# Fitting a helical minibinder to a bacterial receiver domain

A binder for this site has to cover an oily patch with charges along its border. The target is a response regulator receiver domain-containing protein from Algoriphagus, and the site mixes aliphatic and aromatic side chains with lysines and an aspartate. Burying hydrocarbon releases water, but burying a polar group without a partner costs energy, so both shape and chemistry matter.

The target sequence: MKIKLLIIDDDKVSLLIAEKFLIVSGIKKIVQEILIFNKPIDALKLLFAAEDNDEMCQLWILLDINMPKISGWDFLNRVESVDLKKDVKVIMLTSSISEEDKNRAASYNSVYGYISKPLDMDKCNEIKQIILNSENGI

The starting binder, a minibinder of 69 residues: SDEEVDALFALFFDLLKELKRSDDALEVIEEYREKFREMGPDSEEARELLELFLDILDDIAEIFAEEAQ

This is the structural model for those sequences.
Amino acid sequence: MKIKLLIIDDDKVSLLIAEKFLIVSGIKKIVQEILIFNKPIDALKLLFAAEDNDEMCQLWILLDINMPKISGWDFLNRVESVDLKKDVKVIMLTSSISEEDKNRAASYNSVYGYISKPLDMDKCNEIKQIILNSENGI
Amino acid sequence: SDEEVDALFALFFDLLKELKRSDDALEVIEEYREKFREMGPDSEEARELLELFLDILDDIAEIFAEEAQ
Repeated sequence: MKIKLLIIDDDKVSLLIAEKFLIVSGIKKIVQEILIFNKPIDALKLLFAAEDNDEMCQLWILLDINMPKISGWDFLNRVESVDLKKDVKVIMLTSSISEEDKNRAASYNSVYGYISKPLDMDKCNEIKQIILNSENGI
Repeated sequence: SDEEVDALFALFFDLLKELKRSDDALEVIEEYREKFREMGPDSEEARELLELFLDILDDIAEIFAEEAQ
């Protein structure tokens, strides 16, 4: 199983921190590729590409909520409203700590976790466990 | 040591808060770079983390310098 990790956040500093902390946590032992997207439209273009999809490839997305033009909610709605023919799973990685946002995220079938910024090593380990537990449960 | 690692993260999170509040991100980064260098951690784990944070500060500074152009 090849796993690609996409990190989507309009804040370049947040993207930098997430990538570096996750690499230091050893996430590359679990995922084969990390792709960062400062604009969610570019990640949607990748997801909707007409190219032949590798059946042995799983996509995990770390997704911020508060992004201009296309919010994390807009992103989730688009992912779930279209047959992507790809195995796509989402973990929210966002500054929002509201119970309303947590409950809303949990209503999406693609969402497997909700993690608040800022990241630390415990939160990076939680992300790794969510990914690992999903593989075992499938 | 765990105490040194906790202190490094606390300083790093304090930096992130100050970056959001400040009009001059590059000045904040330089202030915190000095603070990090003054900590002088003993354990190998803490020294590695310090180097990671200093590397991150350099990359963050580059982001803000590019945006100022």

Binder helix 1 meets the target's Ile17 and Phe21 and its loop around Pro118. Helix 3 runs past the target's Lys12, Val13, Leu16, Lys20, Phe21 and Val24.

All structures and outcomes here are computed, and none has been tested by experiment. Each candidate carries mutations chosen by a script and is compared with the parent sequence, the best design up to that point.

## Phe12Ala and Asp59Asn

The binder's Phe12 rests against the target's Ile17 and Phe21, while Asp59 touches the target's Leu16 and forms a salt bridge with its Lys20. This candidate comes out far behind in the prediction, with no reliable bound arrangement. Losing an aromatic ring and a charge together may leave too little grip, but their effects cannot be separated.

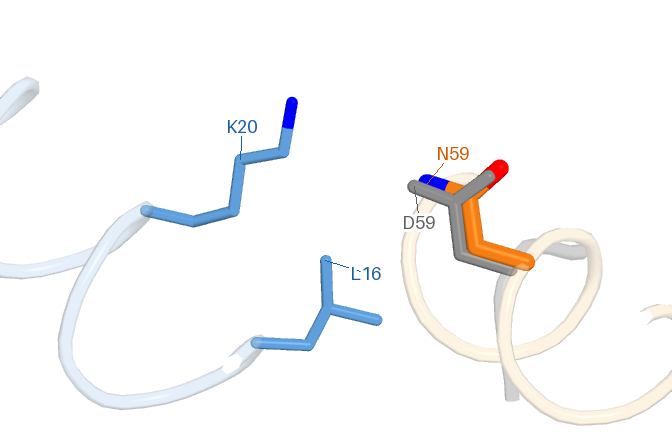
Asp59Asn near the target's Leu16 and Lys20, with the old side chain in gray, the new one in orange and target residues in blue. The close-ups each come from a single predicted structure, whose polar contacts are dashed; only those that persist from model to model count as bonds in the text.

## Phe13Met and Phe64Met

In the binder, Phe13 lies against the target's Pro118 and Phe64 against its Val13. The predicted effect of two methionines is negative. Met13 still reaches Pro118, but Met64 only grazes Val13. Flexible chains may cover these spots less well than rings, though either mutation could be responsible.

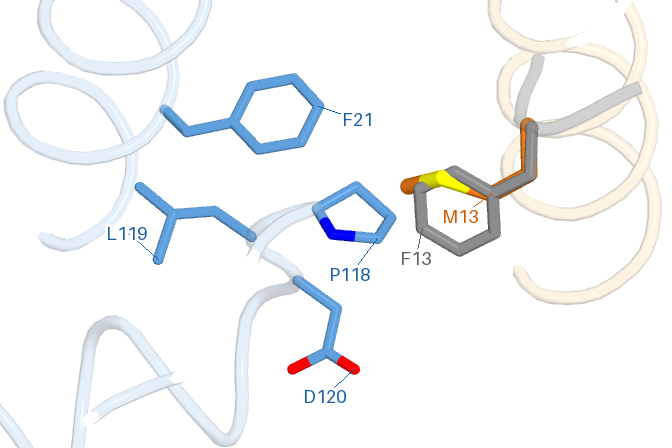
Phe13Met with the target's Phe21, Pro118, Leu119 and Asp120.

## Asp55Trp and Ile56Tyr

The binder's Asp55 pairs with the target's Lys20, and Ile56 sits against that lysine and the target's Phe21. Making both aromatic is computed to be highly unfavorable, and the complex cannot be modelled with confidence. The pair removes a salt bridge and adds considerable bulk, which could crowd the helix off the surface.

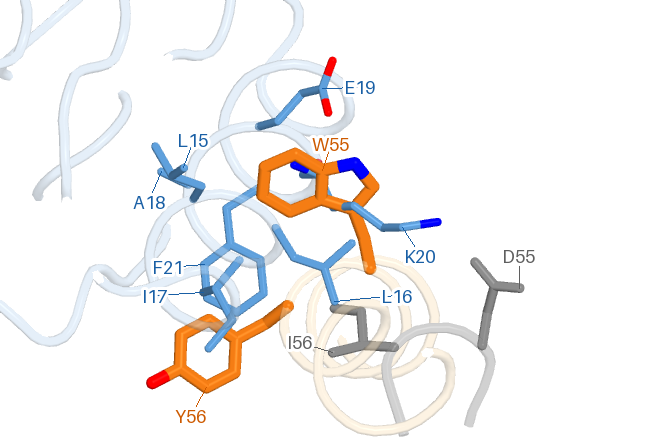
Asp55Trp and Ile56Tyr laid onto the parent's pose, beside the target's Leu16, Ile17, Lys20 and Phe21.

## Phe13Asp

Here the binder ring that covers the target's Pro118 becomes a short acid. This is predicted to weaken binding severely. Asp13 hardly reaches the proline, whose hydrocarbon ring offers nothing to a carboxylate. The position probably needs a nonpolar side chain.

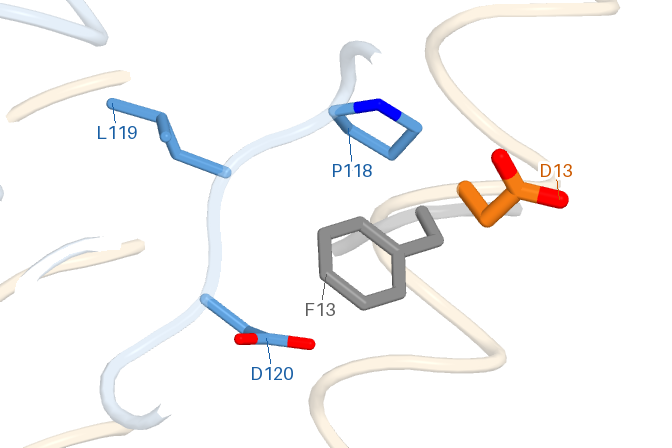
Phe13Asp beside the target's Pro118, Leu119 and Asp120.

## Ile60Thr

The binder's Ile60 leans on the target's Val13. With threonine in its place, the candidate comes out behind in the prediction. The contact survives, so the difference likely lies in its quality: threonine is branched like isoleucine, but it is smaller and brings a hydroxyl to a greasy spot.

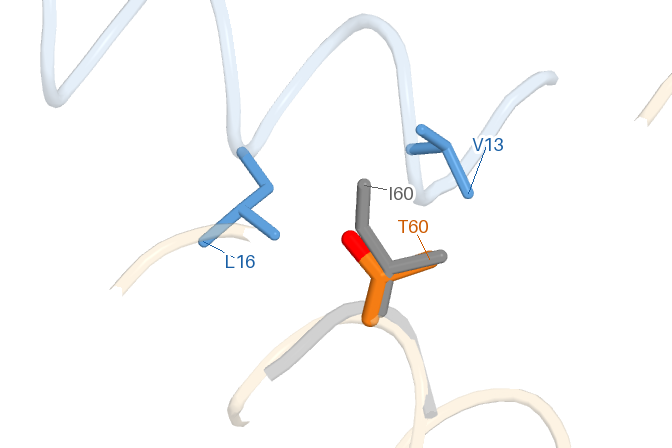
Ile60Thr with the target's Val13 and Leu16.

## Ile63Asn and Phe64Tyr

Ile63 of the binder contacts the target's Lys12 and Val13, and Phe64 shares that valine. The two mutations are predicted to be strongly deleterious. Asn63 touches the target's Leu16 instead, while Tyr64 stays on Val13. Both add polarity around the valine, a plausible cost that cannot be assigned to either alone.

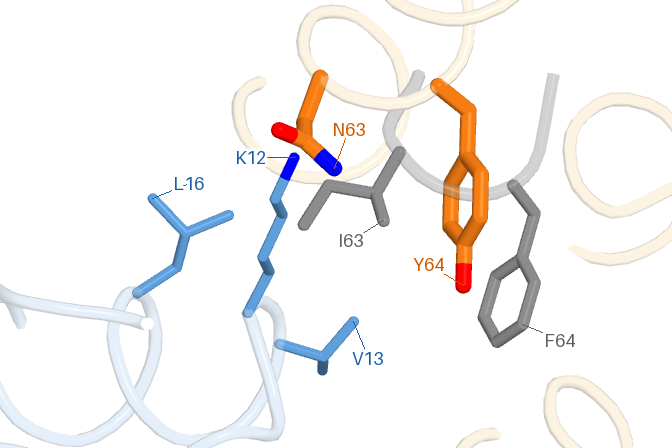
Ile63Asn and Phe64Tyr near the target's Lys12, Val13 and Leu16.

## Phe9Tyr and Leu26Phe

The binder's Phe9 lies against the target's Phe21 and Asp120, whereas Leu26, in helix 2, has no lasting target contact. The predicted effect is positive, and this candidate becomes the parent sequence.

Tyr9 keeps the ring's contacts and adds a hydrogen bond to the backbone of the target's Met121. Phe26 stays out of the interface. Elsewhere, the binder's Ile63 gains the target's Leu16, and its Glu67 forms a salt bridge with the target's Lys12. A hydroxyl with a ready partner is an appealing explanation, although Phe26 may contribute through the binder's fold.

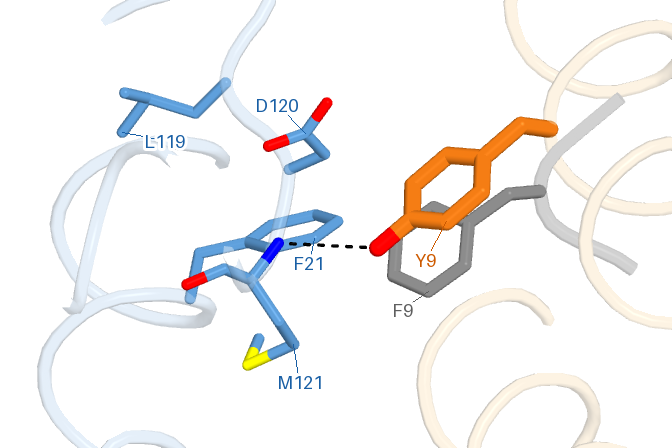
Phe9Tyr with the target's Phe21, Leu119, Asp120 and Met121.

## Ile60Gln

Glutamine now replaces the binder isoleucine that meets the target's Val13. The change is computed to be very unfavorable, leaving no dependable model of the complex. Taken with the threonine result, it suggests that polar groups suit this spot poorly, perhaps because they lose water without finding a partner.

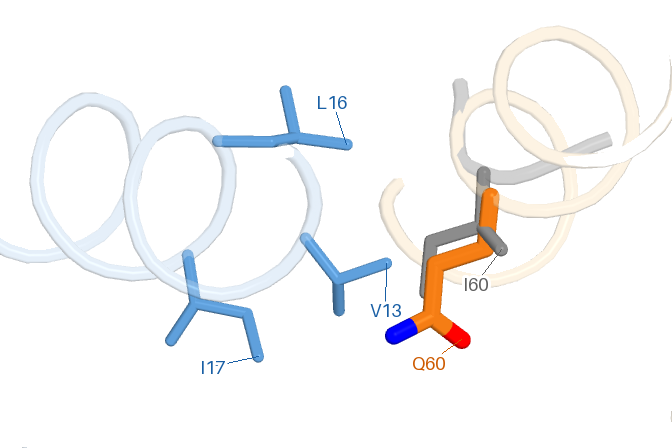
Ile60Gln near the target's Val13, Leu16 and Ile17.

## Leu52Ala and Ile60Leu

The binder's Leu52 covers the target's Phe21 and Val24, and Ile60 meets its Val13. This pair falls far behind in the prediction, and its placement on the target is uncertain. Alanine gives up most of a hydrophobic side chain and leucine shifts a branch point, so lost coverage, altered shape or both could be at work.

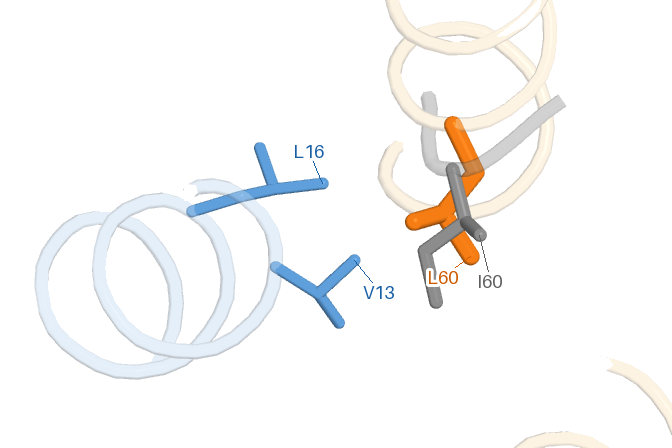
Ile60Leu with the target's Val13 and Leu16.

## Phe13Leu

An aliphatic side chain takes the place of the binder's ring on the target's Pro118. The mutation is predicted to be neutral, and the parent sequence stays. Leu13 keeps the proline contact, while the binder's Leu16, Leu49 and Ile63 pick up the target's Pro118, Phe21 and Val13, respectively. Given the aspartate result, hydrophobic coverage seems to matter more here than aromaticity.

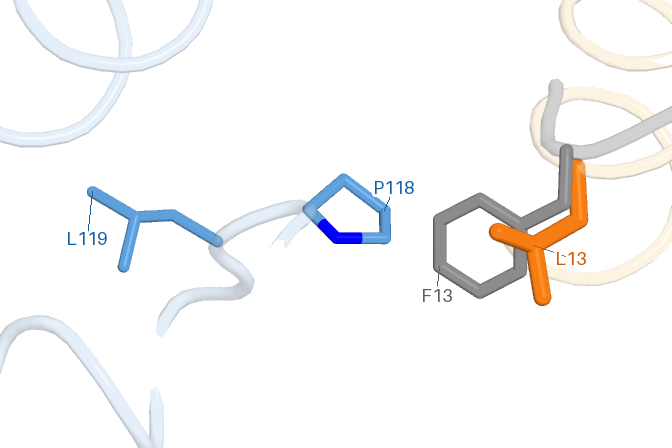
Phe13Leu beside the target's Pro118 and Leu119.

## Phe53Leu and Asp59Val

Phe53 of the binder touches the target's Phe21, and Asp59 meets the target's Leu16 and Lys20. Together the mutations are predicted to weaken binding. Leu53 only brushes Phe21, and Val59 keeps the leucine contact without the salt bridge. The bridges from binder Asp55 to target Lys20 and from binder Glu67 to target Lys12 also vanish. Helix 3 may sit differently, possibly because valine is a poor helix former, but neither mutation is isolated.

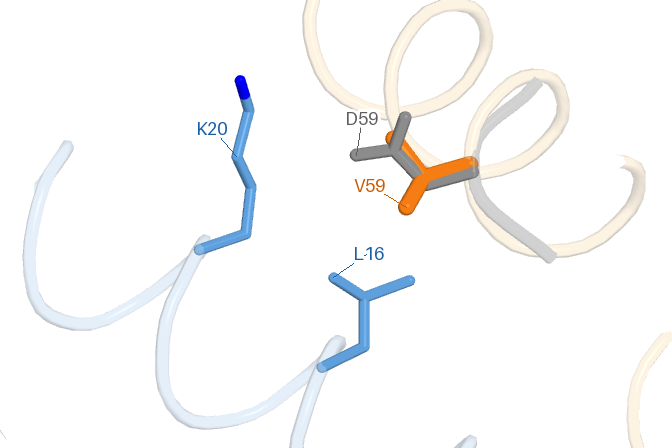
Asp59Val with the target's Leu16 and Lys20.

## Gly40Arg and Arg47Lys

Neither the binder's Gly40, in a loop, nor its Arg47, in helix 3, makes steady contact with the target. The candidate comes out level in the prediction and is not carried forward. Both new side chains stay clear of the interface, which probably explains the tolerance, although the binder's Ile63 gains contact with the target's Val13.

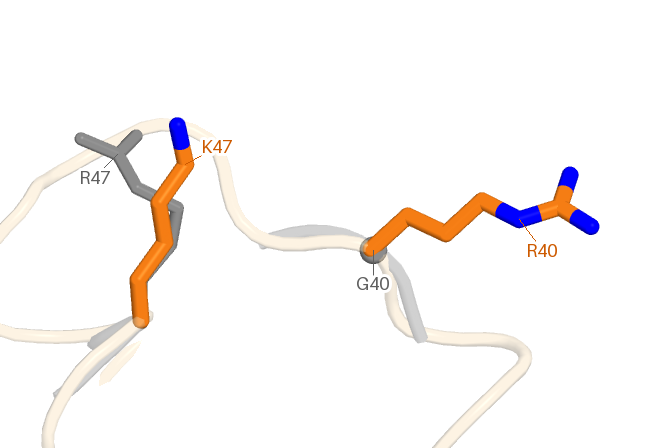
Gly40Arg and Arg47Lys, with no target residue close enough to be drawn.

## Leu52Phe

This mutation enlarges the binder side chain lying over the target's Phe21 and Val24. It is predicted to strengthen binding and joins the parent sequence.

Phe52 holds both contacts and extends to the target's Lys20. Around it, the binder's Phe12 engages the target's Phe21 as Phe53 lets go, and Ile63 contacts the target's Val13. The broader ring likely covers this patch more fully, since even lysine offers a hydrocarbon stem to lie against. With only one mutation present, the predicted gain belongs to it.

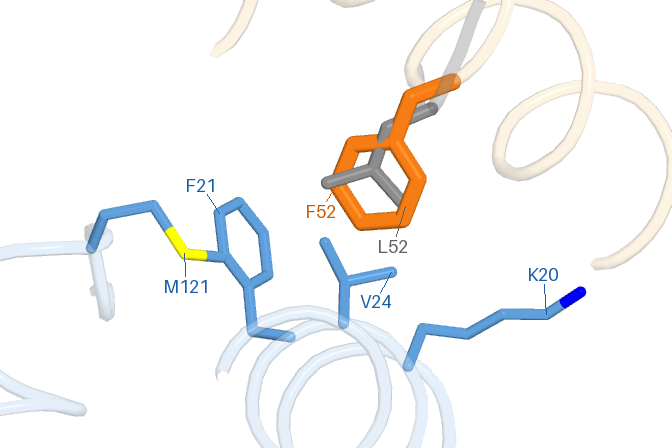
Leu52Phe among the target's Lys20, Phe21, Val24 and Met121.

## Leu16Phe and Phe64Leu

The binder's Leu16 rests on the target's Ile17, and Phe64 on its Val13. Exchanging the two residue types has a negative predicted effect. Phe16 reaches further, adding the target's Lys117 and Pro118, but the binder's Leu64 and Ile63 both lose Val13. The binder's own Lys20 also comes close to the target's Lys117. Exposing the valine and bringing like charges together may outweigh the new contacts.

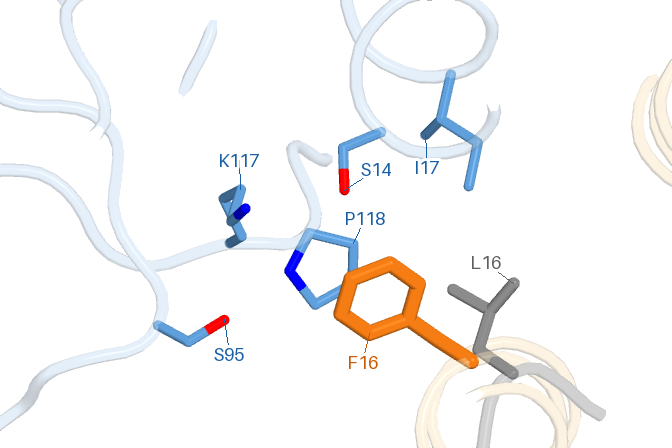
Leu16Phe near the target's Ile17, Lys117 and Pro118.

## Ile56Ala and Ile63Val

In the parent sequence, Ile56 lies along the target's Lys20, and Ile63 spans its Lys12, Val13 and Leu16. Shortening both is predicted to be highly deleterious. Ala56 still touches the lysine, but Val63 only skims its partners. Helix 3 apparently needs more reach than these two smaller side chains jointly provide.

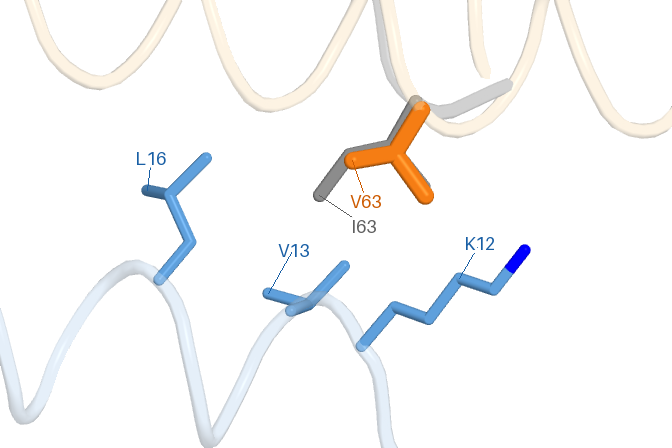
Ile63Val with the target's Lys12, Val13 and Leu16.

## Leu15Phe and Asp59Gly

The binder's Leu15 has no steady target contact, while Asp59 touches the target's Leu16 and pairs with its Lys20. This candidate comes out ahead in the prediction and becomes the parent sequence.

Phe15 remains off the interface, and Gly59 has little contact with the leucine and no salt bridge. The contacts do not explain the gain, and either mutation could be its source. The bridge from position 59 is evidently dispensable in this setting, where the binder's Asp55 still pairs with the same lysine.

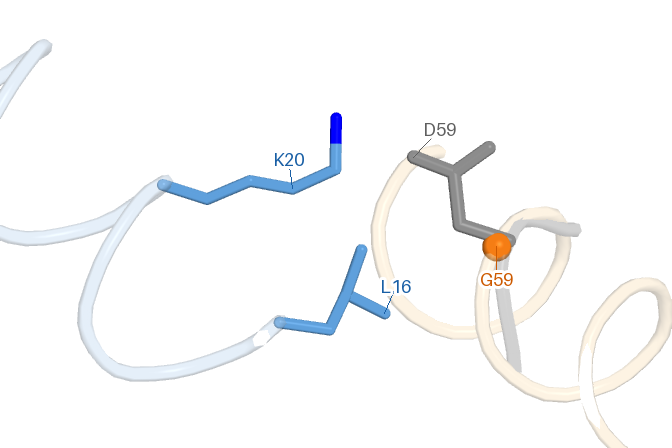
Asp59Gly beside the target's Leu16 and Lys20.

## Glu27Ala

Glu27 sits in binder helix 2 without a stable target partner. The predicted effect of alanine is negligible, so the parent sequence is retained. Ala27 makes no steady contact either, consistent with a position that has little bearing on the interface.

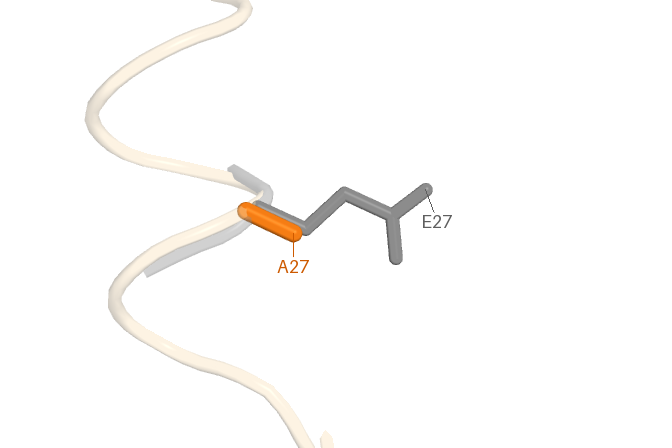
Glu27Ala, with no target residue near enough to be shown.

## Phe13Met and Leu16Phe

The binder's Phe13 covers the target's Pro118, and its Leu16 meets the target's Ile17. The combination is computed to be unfavorable. Met13 keeps the proline, and Phe16 touches both Ile17 and Pro118, so lost contacts do not account for the result. Each mutation also appeared in another pair that fell behind, which hints at a poorer fit, but neither was tried alone.

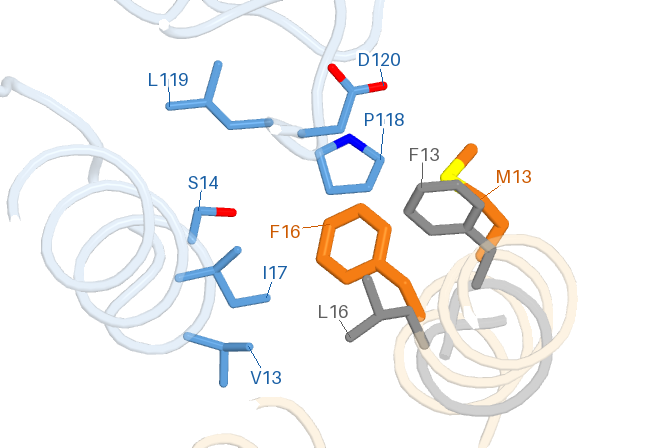
Phe13Met and Leu16Phe near the target's Val13, Ile17, Pro118 and Leu119.

## The resulting design

The best design overall carries Phe9Tyr, Leu15Phe, Leu26Phe, Leu52Phe and Asp59Gly. It comes out far ahead of the start in the prediction, with a confidently modelled interface.

Its sequence: SDEEVDALYALFFDFLKELKRSDDAFEVIEEYREKFREMGPDSEEARELLEFFLDILDGIAEIFAEEAQ

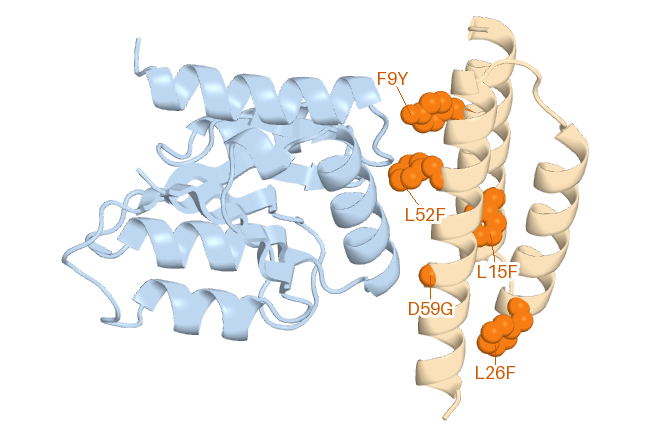
The final complex, with the target in pale blue, the binder in pale orange and side chains that differ from the start as orange spheres.

## What this target wants from a binder

The predictions favor broad hydrophobic coverage from helices 1 and 3. Around the target's Phe21, they favor aromatic rings at binder positions 9 and 52: phenylalanine at 52 spans the target's Lys20 through Val24, and tyrosine at 9 can also hydrogen bond to the target's Met121 backbone. The binder's Phe12 and Leu16 cover the target's Ile17, while position 13 needs a hydrophobe for the target's Pro118, with phenylalanine and leucine about equal.

Along helix 3, the favored arrangement keeps Ile56 against the target's Lys20 and Phe21, with Ile60, Ile63 and Phe64 gathered around its Val13. The binder's Asp55 supplies a salt bridge to the target's Lys20, and position 59 can do without one.

The clearest things to avoid are an acid at binder position 13 and polar side chains at 60. Paired mutations also argue, less directly, against shrinking the main hydrophobic contacts, adding bulky rings at 55 and 56, or putting phenylalanine at 16. In these predictions, a polar group fits best where the target offers it a partner.